# Fitting two helices to a grass peptidylprolyl isomerase

How does a small helical protein hold on to a surface that mixes greasy side chains, positive charges and exposed backbone? Nonpolar groups need cover, while any polar group buried along the way needs a partner to replace the water it loses. That is the problem posed by our target, a peptidylprolyl isomerase from the grass family, Poaceae.

Here is the target: MVSELLKTRFEVAQQQANTKGMEQEQDVVLPNGIRHYEMRVGGSDVPRTGDLVVIDLQGRVAGSGREAFVDTFGDGKRPLALVMGSRPYTRGMCEGVEYVLRSMRAGGKRRVVVPPGLAFGDDGADFGEEHVQIPPGATLEYVVQVDKVSIAPA

And here is our starting binder, 65 residues forming two helices joined by a loop: QSEEEREELRELYAEAEEMKDLAAEELEEMKKLYPDGSQRGMERRYERHKRFFERQMEEIEAALQ

Backbone model:
């Protein structure tokens, strides 16, 4: 275990060095209606079902000008840990974001536009507190950063 | 073990502890949302990750002695 941990750390450092300078924004439109813009390309492998993925997530109702209904990026805020393929979602996460995560790598960052059918649909969402409500039929805009990916335990 | 390797192990311990805490917090939040146990399968997936990091921490601690 320990020798493998040290080997893994060396491999991660080598991978991060190899991906440095790959920051660029690229417009991608997916057949399911998701649009995303690559802000930073990460390294290593993409997450698979069962993996634990730690992300920072900021979500807004597209075009509303309102505050984010979720935002983990701030000082003192906790990132979201998600086991891929798990339902139900928490903290403003949705199916469209998980779909995009399956093609992101650790260190990657994207801006993502999610149609309502892959978000909260005709019901919308109310997170109960002083959070911004998500109206029925809302298109959502997220900023998603993958901080870490941990492979599912055997 | 060199002093460089010991420092890497301390960093790995801190990383494992952070991952354990994050998995544990999500697990506890889910237990609050679903106190009737309806999501036990999902909860076990988070618990399995949490325990994996706990084992990593134990092994790193032993290697640092």
């Amino acid at each position: 275990m320990v020798s493998e941990l040290l080997k893994t750390r060396f491999e991660v450092a080598q991978q991060q060095a190899n991906t440095k300078g790959m920051e660029q924004e690229q417009d991608v439109v997916l057949p399911n209606g998701i649009r995303h813009y690559e802000m930073r390309v990460g390294g290593s492998d993409v997450p698979r079902t069962g993996d634990l993925v730690v992300i920072d997530l900021q979500g807004r109702v597209a075009g509303s000008g309102r505050e984010a209904f979720v935002d983990t990026f701030g000082d003192g805020k906790r990132p979201l840990a998600l086991v891929m393929g798990s339902r139900p979602y928490t903290r403003g996460m949705c199916e469209g974001v998980e779909y995009v995560l399956r093609s992101m790598r650790a260190g990657g960052k994207r801006r993502v536009v999610v149609p309502p059918g892959l978000a909260f649909g005709d019901d919308g969402a109310d997170f109960g507190e002083e959070h911004v409500q998500i109206p029925p039929g809302a298109t959502l805009e997220y900023v998603v950063q993958v901080d870490k990916v941990s492979i599912a335990p055997a | 073990q060199s002093e460089e390797e010991r420092e890497e192990l301390r960093e790995l311990y801190a990383e494992a502890e952070e991952m354990k805490d994050l998995a544990a917090e999500e697990l506890e939040e889910m237990k609050k949302l679903y106190p009737d146990g309806s999501q036990r399968g999902m909860e076990r997936r988070y618990e399995r990750h949490k325990r994996f990091f706990e084992r990593q921490m134990e092994e790193i601690e032993a290697a640092l002695q």

All structures and binding effects here are predictions from scoring modelled interfaces, and none is measured. At each step, a script edits the best design so far, which we call the template, and we compare the result with it.

## 1. H49Y, F53T and E59D

We begin in helix 2 with H49Y, F53T and E59D, and the design ranks far lower. In the template, binder H49 hydrogen-bonds to the target's G50 backbone and rests against its D51, L52 and P153. Binder F53 covers target L52 and S150, and binder E59 touches target M1. The variant has no reliable pose, so crowding by tyrosine or lost cover from threonine can only be guesses.

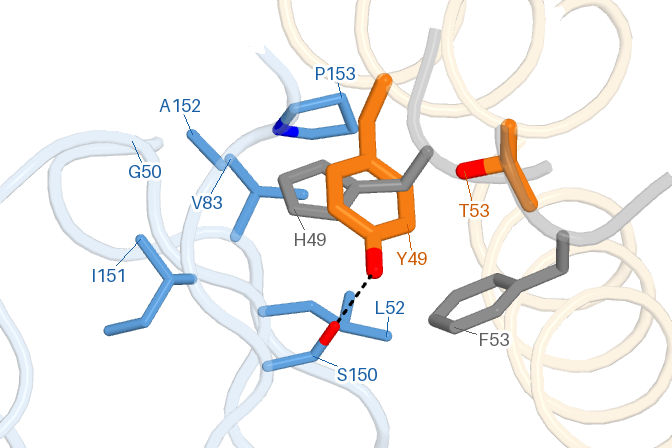
H49Y and F53T near target G50, L52, S150 and P153, with old side chains gray, new ones orange and target residues blue. In every panel, a dashed line is a polar contact in that particular model; some don't hold up in repeat predictions, and the text doesn't count them.

## 2. E5H, E15W and A23F

Moving to helix 1, E5H, E15W and A23F come out far behind in the prediction. Binder E5 originally lies against target L6, binder E15 forms salt bridges with target R9 and K148, and binder A23 just grazes target L52. Removing a paired charge and adding large rings could both hurt, but the model again cannot place the binder with confidence.

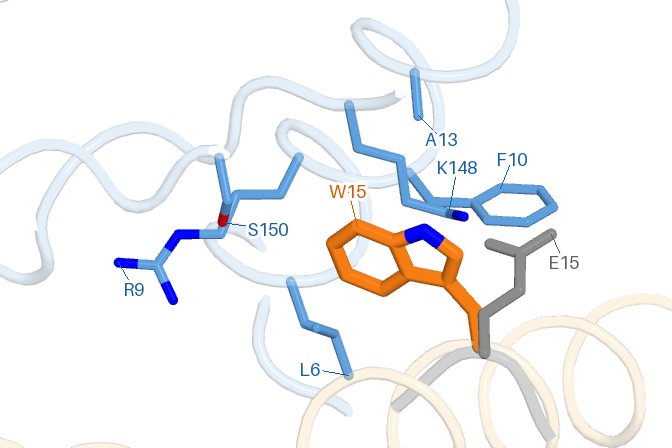
E15W with target R9, K148 and nearby residues.

## 3. L22V, F52W and E59A

Together, L22V, F52W and E59A are predicted to be neutral. In helix 1, valine trades leucine's contacts with target V54, R78 and P79 for target A81. In helix 2, tryptophan keeps target P153 and also reaches its L6 and R9, while alanine leaves target M1. Binder F53 slips off target L52. Gains may be offsetting losses, and we keep the template.

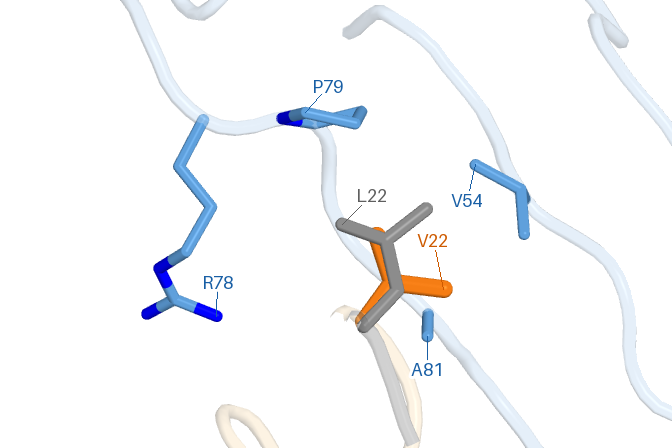
L22V among target V54, R78, P79 and A81.

## 4. E5D

On its own, E5D ranks about level with the template. The shorter acid, near the beginning of helix 1, no longer stays against target L6. That contact apparently contributes little, and the edit is not kept.

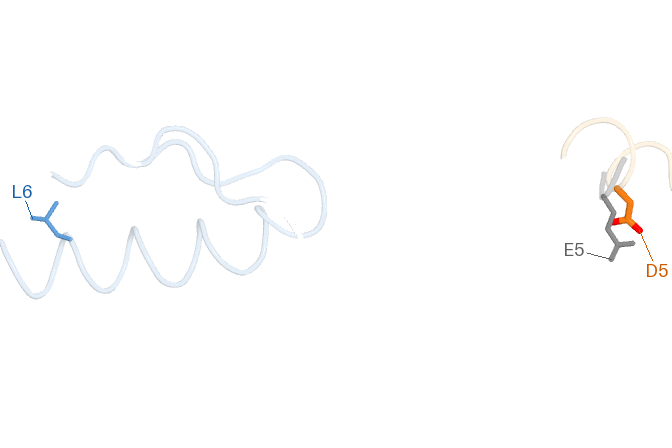
E5D beside target L6.

## 5. E11D, H49Q and F53L

With E11D, H49Q and F53L, the score is essentially unchanged. Binder D11 loses the salt bridge to target R9, and binder L53 only brushes the surface phenylalanine covered, although binder M19 and A23 gain packing nearby. Notice that glutamine preserves histidine's hydrogen bond to the target's G50 backbone. Both side chains can donate one, which may explain the tolerance. The template stays.

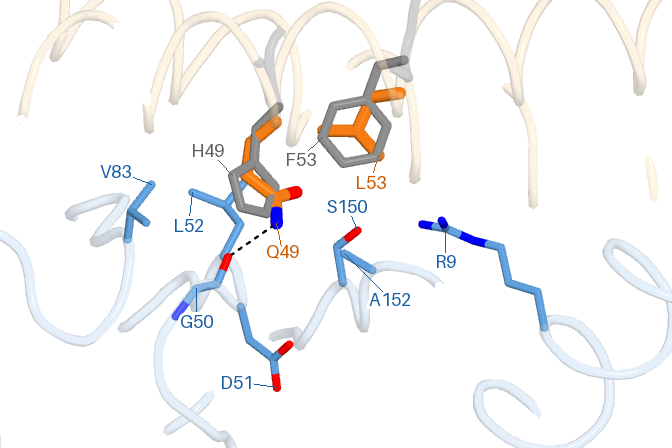
H49Q and F53L near target G50, L52, V83 and S150.

## 6. F53H

Next comes F53H, and it is predicted to be deleterious. Phenylalanine in helix 2 lies against target L52 and S150, whereas histidine hydrogen-bonds to that serine and lets go of the leucine. Binder Y46 picks up target L52, yet the design still falls behind. Since leucine was tolerated in step 5, this position seems to value nonpolar character over an extra hydrogen bond.

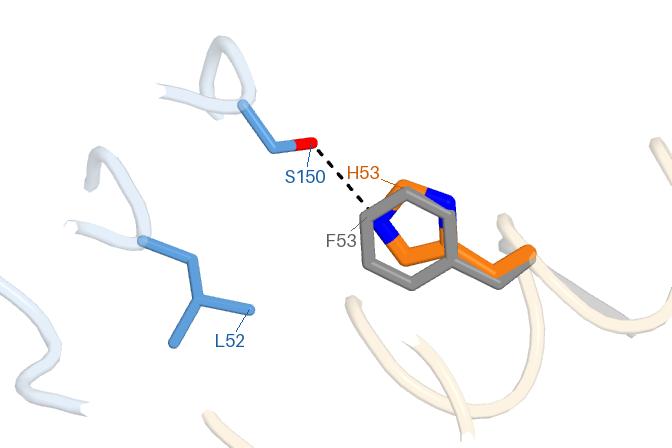
F53H beside target L52 and S150.

## 7. L12V, L22I and E59K

The combination L12V, L22I and E59K leaves the ranking about where it was. Binder V12 withdraws from target R9 and only skims target L5, which binder K59 now contacts. Binder I22 holds target V54 but releases its R78 and P79. As in step 3, a compact branched side chain seems acceptable at binder position 22. None of these edits carries forward.

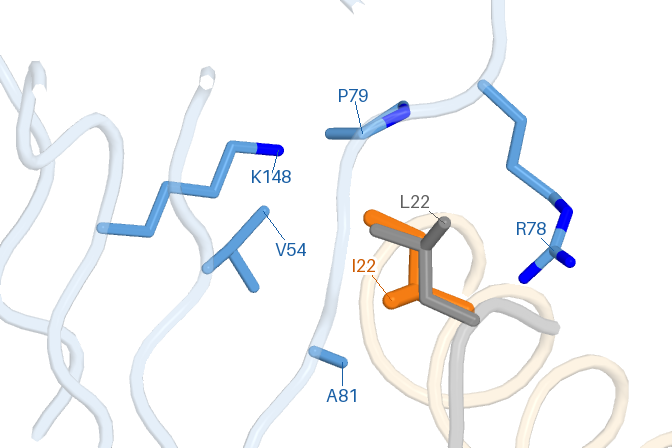
L22I near target V54, R78 and P79.

## 8. E15Q, A23Y and E25W

Now try E15Q, A23Y and E25W: the design is far inferior by the score. These helix 1 edits remove the acids that paired with target R9, K148 and R78, and put a ring where alanine sat beside target L52. No dependable pose emerges. Step 2 also combined a ring at binder position 23 with loss of binder E15, so we cannot separate crowding from charge.

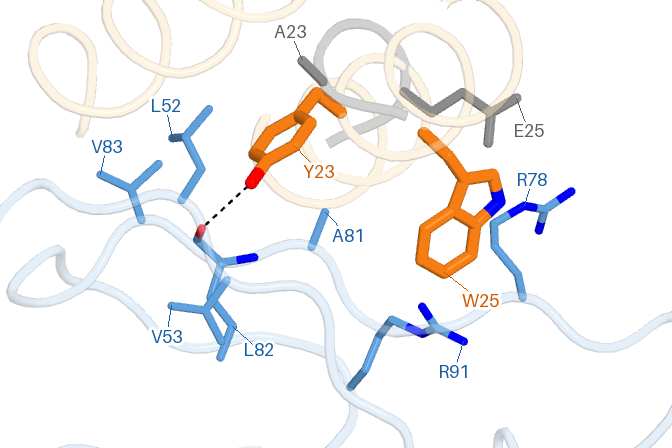
A23Y and E25W near target L52, R78 and A81.

## 9. L22W, E25Y and E59L

L22W, E25Y and E59L rank far lower as a group. Binder W22 still contacts target V54 and P79, but binder L59 finds no lasting partner. Binder Y25 lies against target R78 without the charge for a salt bridge, and binder E26 loses its own bridge to that arginine. Bulk and lost charge pairing here are plausible causes, though helix 2 also sheds contacts with target S86 and L52.

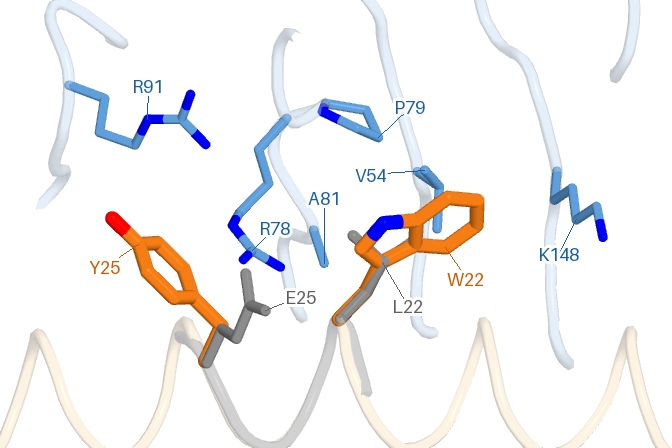
L22W and E25Y around target V54, R78 and P79.

## 10. L12M, E15K and R45M

Making L12M, E15K and R45M puts the design behind in the prediction. Binder M12 shifts to target L6, K7 and F10. Binder K15 reverses a charge and forfeits the bridges to target R9 and K148. In helix 2, methionine keeps arginine's packing on target V83 but cannot donate its hydrogen bonds to the target's M84, G85 and S86. Either polar loss could matter.

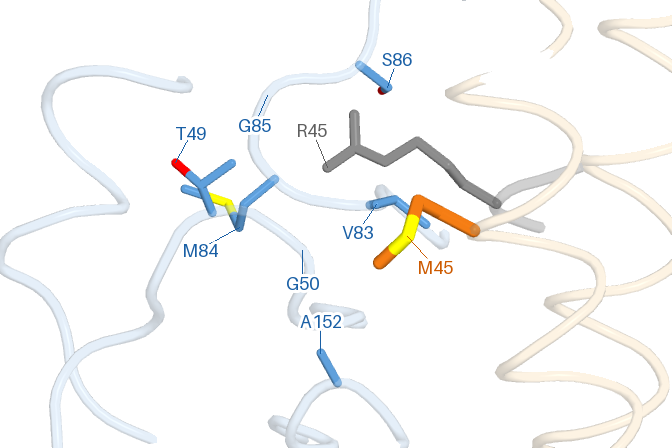
R45M beside target V83, M84, G85 and S86.

## 11. L12V, Q39N and H49I

The set L12V, Q39N and H49I is inferior by the score. Binder V12 has no stable contact, and N39, in the binder's loop, stays on target P88. Binder I49 retains only target L52 and cannot hydrogen-bond to the target's G50 backbone. Recalling the tolerated glutamine, we might suspect that missing bond, but binder E26 also loses target R78, which pairs with binder D21 instead.

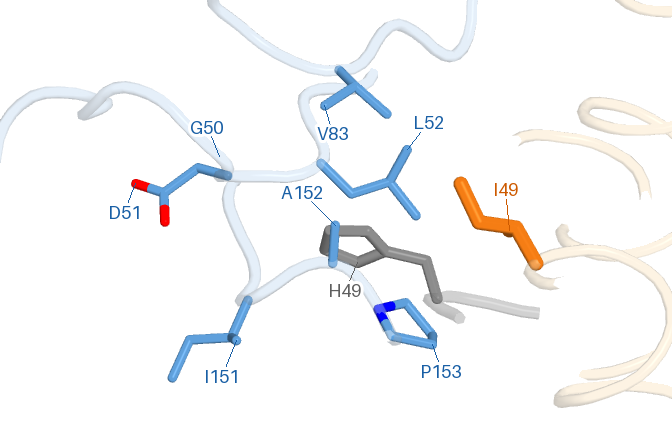
H49I near target G50, D51, L52 and P153.

## 12. L12T

The single edit L12T comes out ahead in the prediction. Leucine in helix 1 rested against target L5 and R9, while the smaller, polar threonine makes no persistent contact. Further along, binder E26 and E29 gain target T90, although binder E26 loses its bridges to target R78 and R91, and binder L22 leaves R78. The helix may be settling differently, but the contacts do not clearly explain the gain. This design becomes the template.

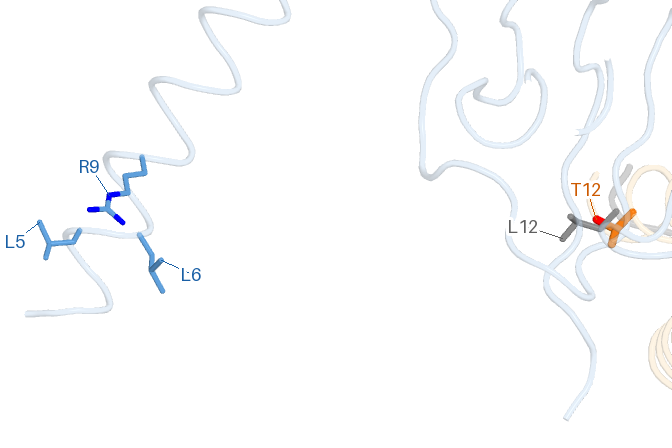
L12T with target L5, L6 and R9.

## 13. M19L

On this template, M19L ranks lower. Methionine in helix 1 lies against target V54 and K148, whereas leucine makes only glancing contact with them and with target L52 and S150. Elsewhere, binder E26 exchanges target T90 for R91. Both side chains are nonpolar, so the likely difference is the reach and flexibility of unbranched methionine.

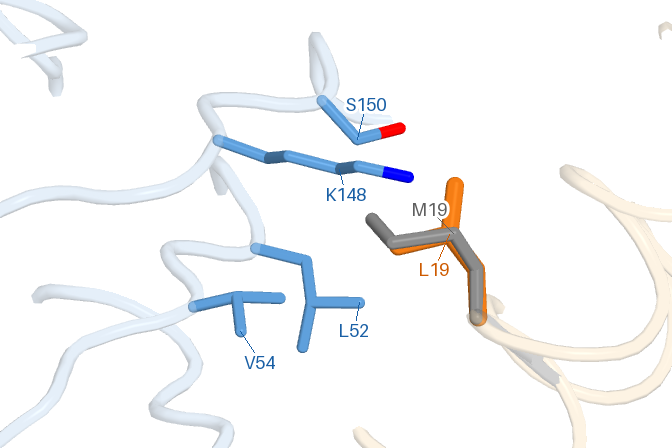
M19L among target L52, V54, K148 and S150.

## 14. E8Q

E8Q is predicted to be neutral. In the current template, this helix 1 glutamate has no consistent target partner, and neither does glutamine, so the charge seems dispensable. Other contacts shift, including loss of the hydrogen bond from binder R48 to the target's P153 backbone, with little net effect. We keep the template.

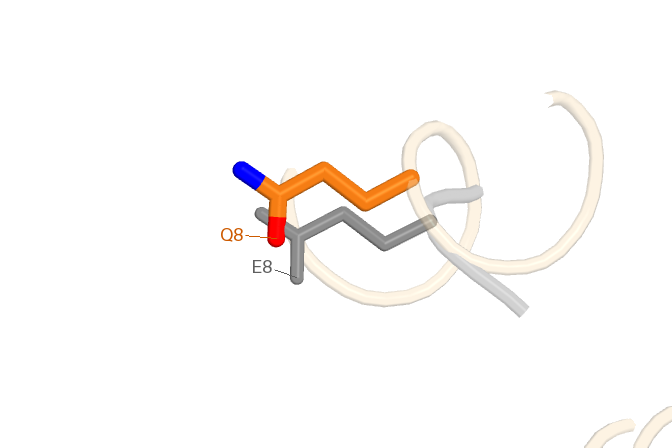
E8Q, with no target residue close enough to be drawn.

## 15. F52Y

Adding a hydroxyl through F52Y is predicted to be deleterious. Either ring in helix 2 rests on target P153, but binder R48 now loses its hydrogen bonds to the backbone of target P153 and A154. Perhaps the hydroxyl disturbs the target's tail. The P153 bond also vanished in step 14 without penalty, so its loss alone is an unlikely explanation.

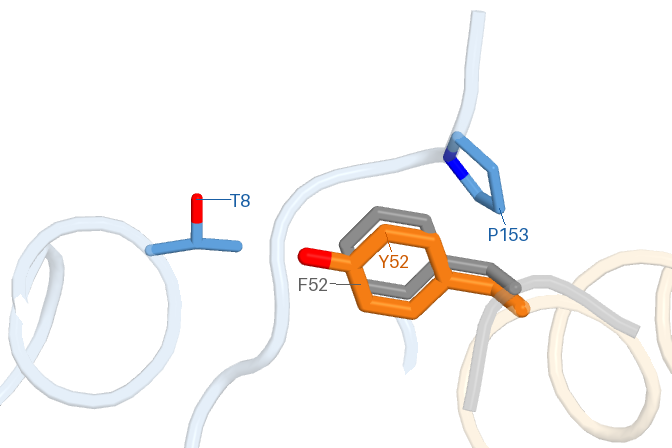
F52Y near target T8 and P153, with the old binder laid onto the new pose.

## 16. M19L, F52Y and E59K

Combining M19L, F52Y and E59K also ranks lower. Binder L19 again fits loosely by target V54 and K148, binder Y52 stays on target P153, and binder E26 and E29 leave target T90. Binder K59 reaches target L5 where glutamate had no steady contact, but that does not offset two edits that each fell behind alone.

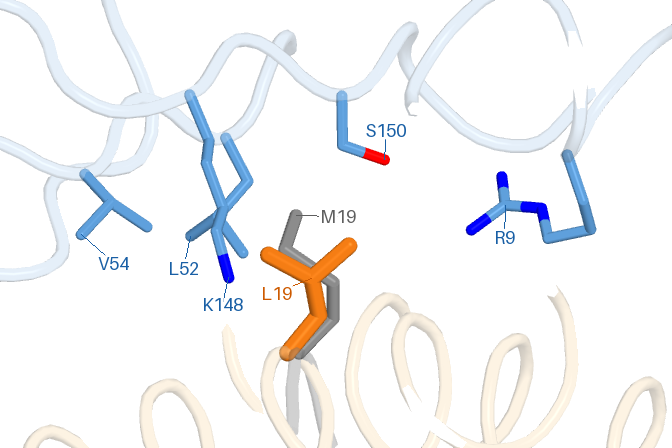
M19L near target L52, V54, K148 and S150, with the old binder laid onto the new pose.

## 17. E8Q, Q39I and M42A

With E8Q, Q39I and M42A, the design is superior by the score. Binder Q8 remains without a partner. In the binder's loop, isoleucine replaces glutamine against target P88, a sensible nonpolar match for proline. In helix 2, alanine only grazes target S86 and R87, where methionine packed.

Meanwhile, binder L22 and E26 recover target R78, and that glutamate trades packing on target T90 for L80. Since E8Q alone was neutral, the other edits may let the binder seat better, but we cannot divide the credit. All three are kept.

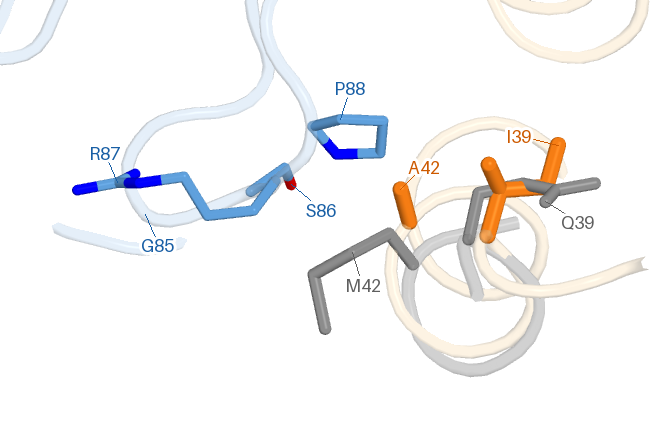
M42A and Q39I beside target G85, S86, R87 and P88.

## What the target asks of a binder

The best design carries E8Q, L12T, Q39I and M42A. It ranks far higher than the start, and its interface is predicted with confidence.

Its sequence is: QSEEEREQLRETYAEAEEMKDLAAEELEEMKKLYPDGSIRGAERRYERHKRFFERQMEEIEAALQ

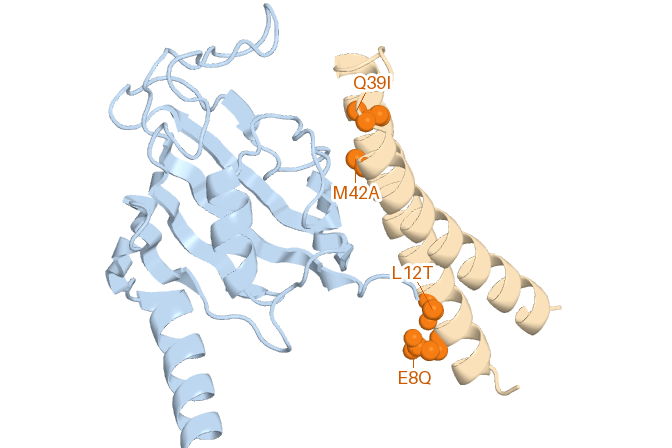
The whole final complex, with the target pale blue, the binder pale orange and side chains that differ from the start as orange spheres.

Along helix 1, the predictions favor a nonpolar patch flanked by acids. Binder M19 reaches target L52, V54 and K148, with methionine preferred over leucine, and a modest aliphatic residue at binder position 22 covers target V54 and P79. Binder E18 pairs with target K148, binder E25, E26 and E29 with target R78, and binder E26 also with target R91. Binder M30 and L33 cover target T90, while Y34 and I39 in the binder's loop meet target P88.

Along helix 2, they favor hydrogen-bond donors for exposed backbone: binder Y46 for target A81 and V83, binder R48 for target P153 and A154, and binder H49, or perhaps glutamine, for target G50. Phenylalanines at binder positions 52 and 53 suit target P153 and L52 respectively. Small residues at binder positions 12 and 42 are compatible with the best predicted binding, despite making little contact.

The predictions argue against tyrosine at binder position 52 and histidine at 53. More tentatively, since those edits came in groups, they discourage large rings at binder positions 22, 23 and 25, removing E15 or R45, and placing isoleucine or tyrosine at 49.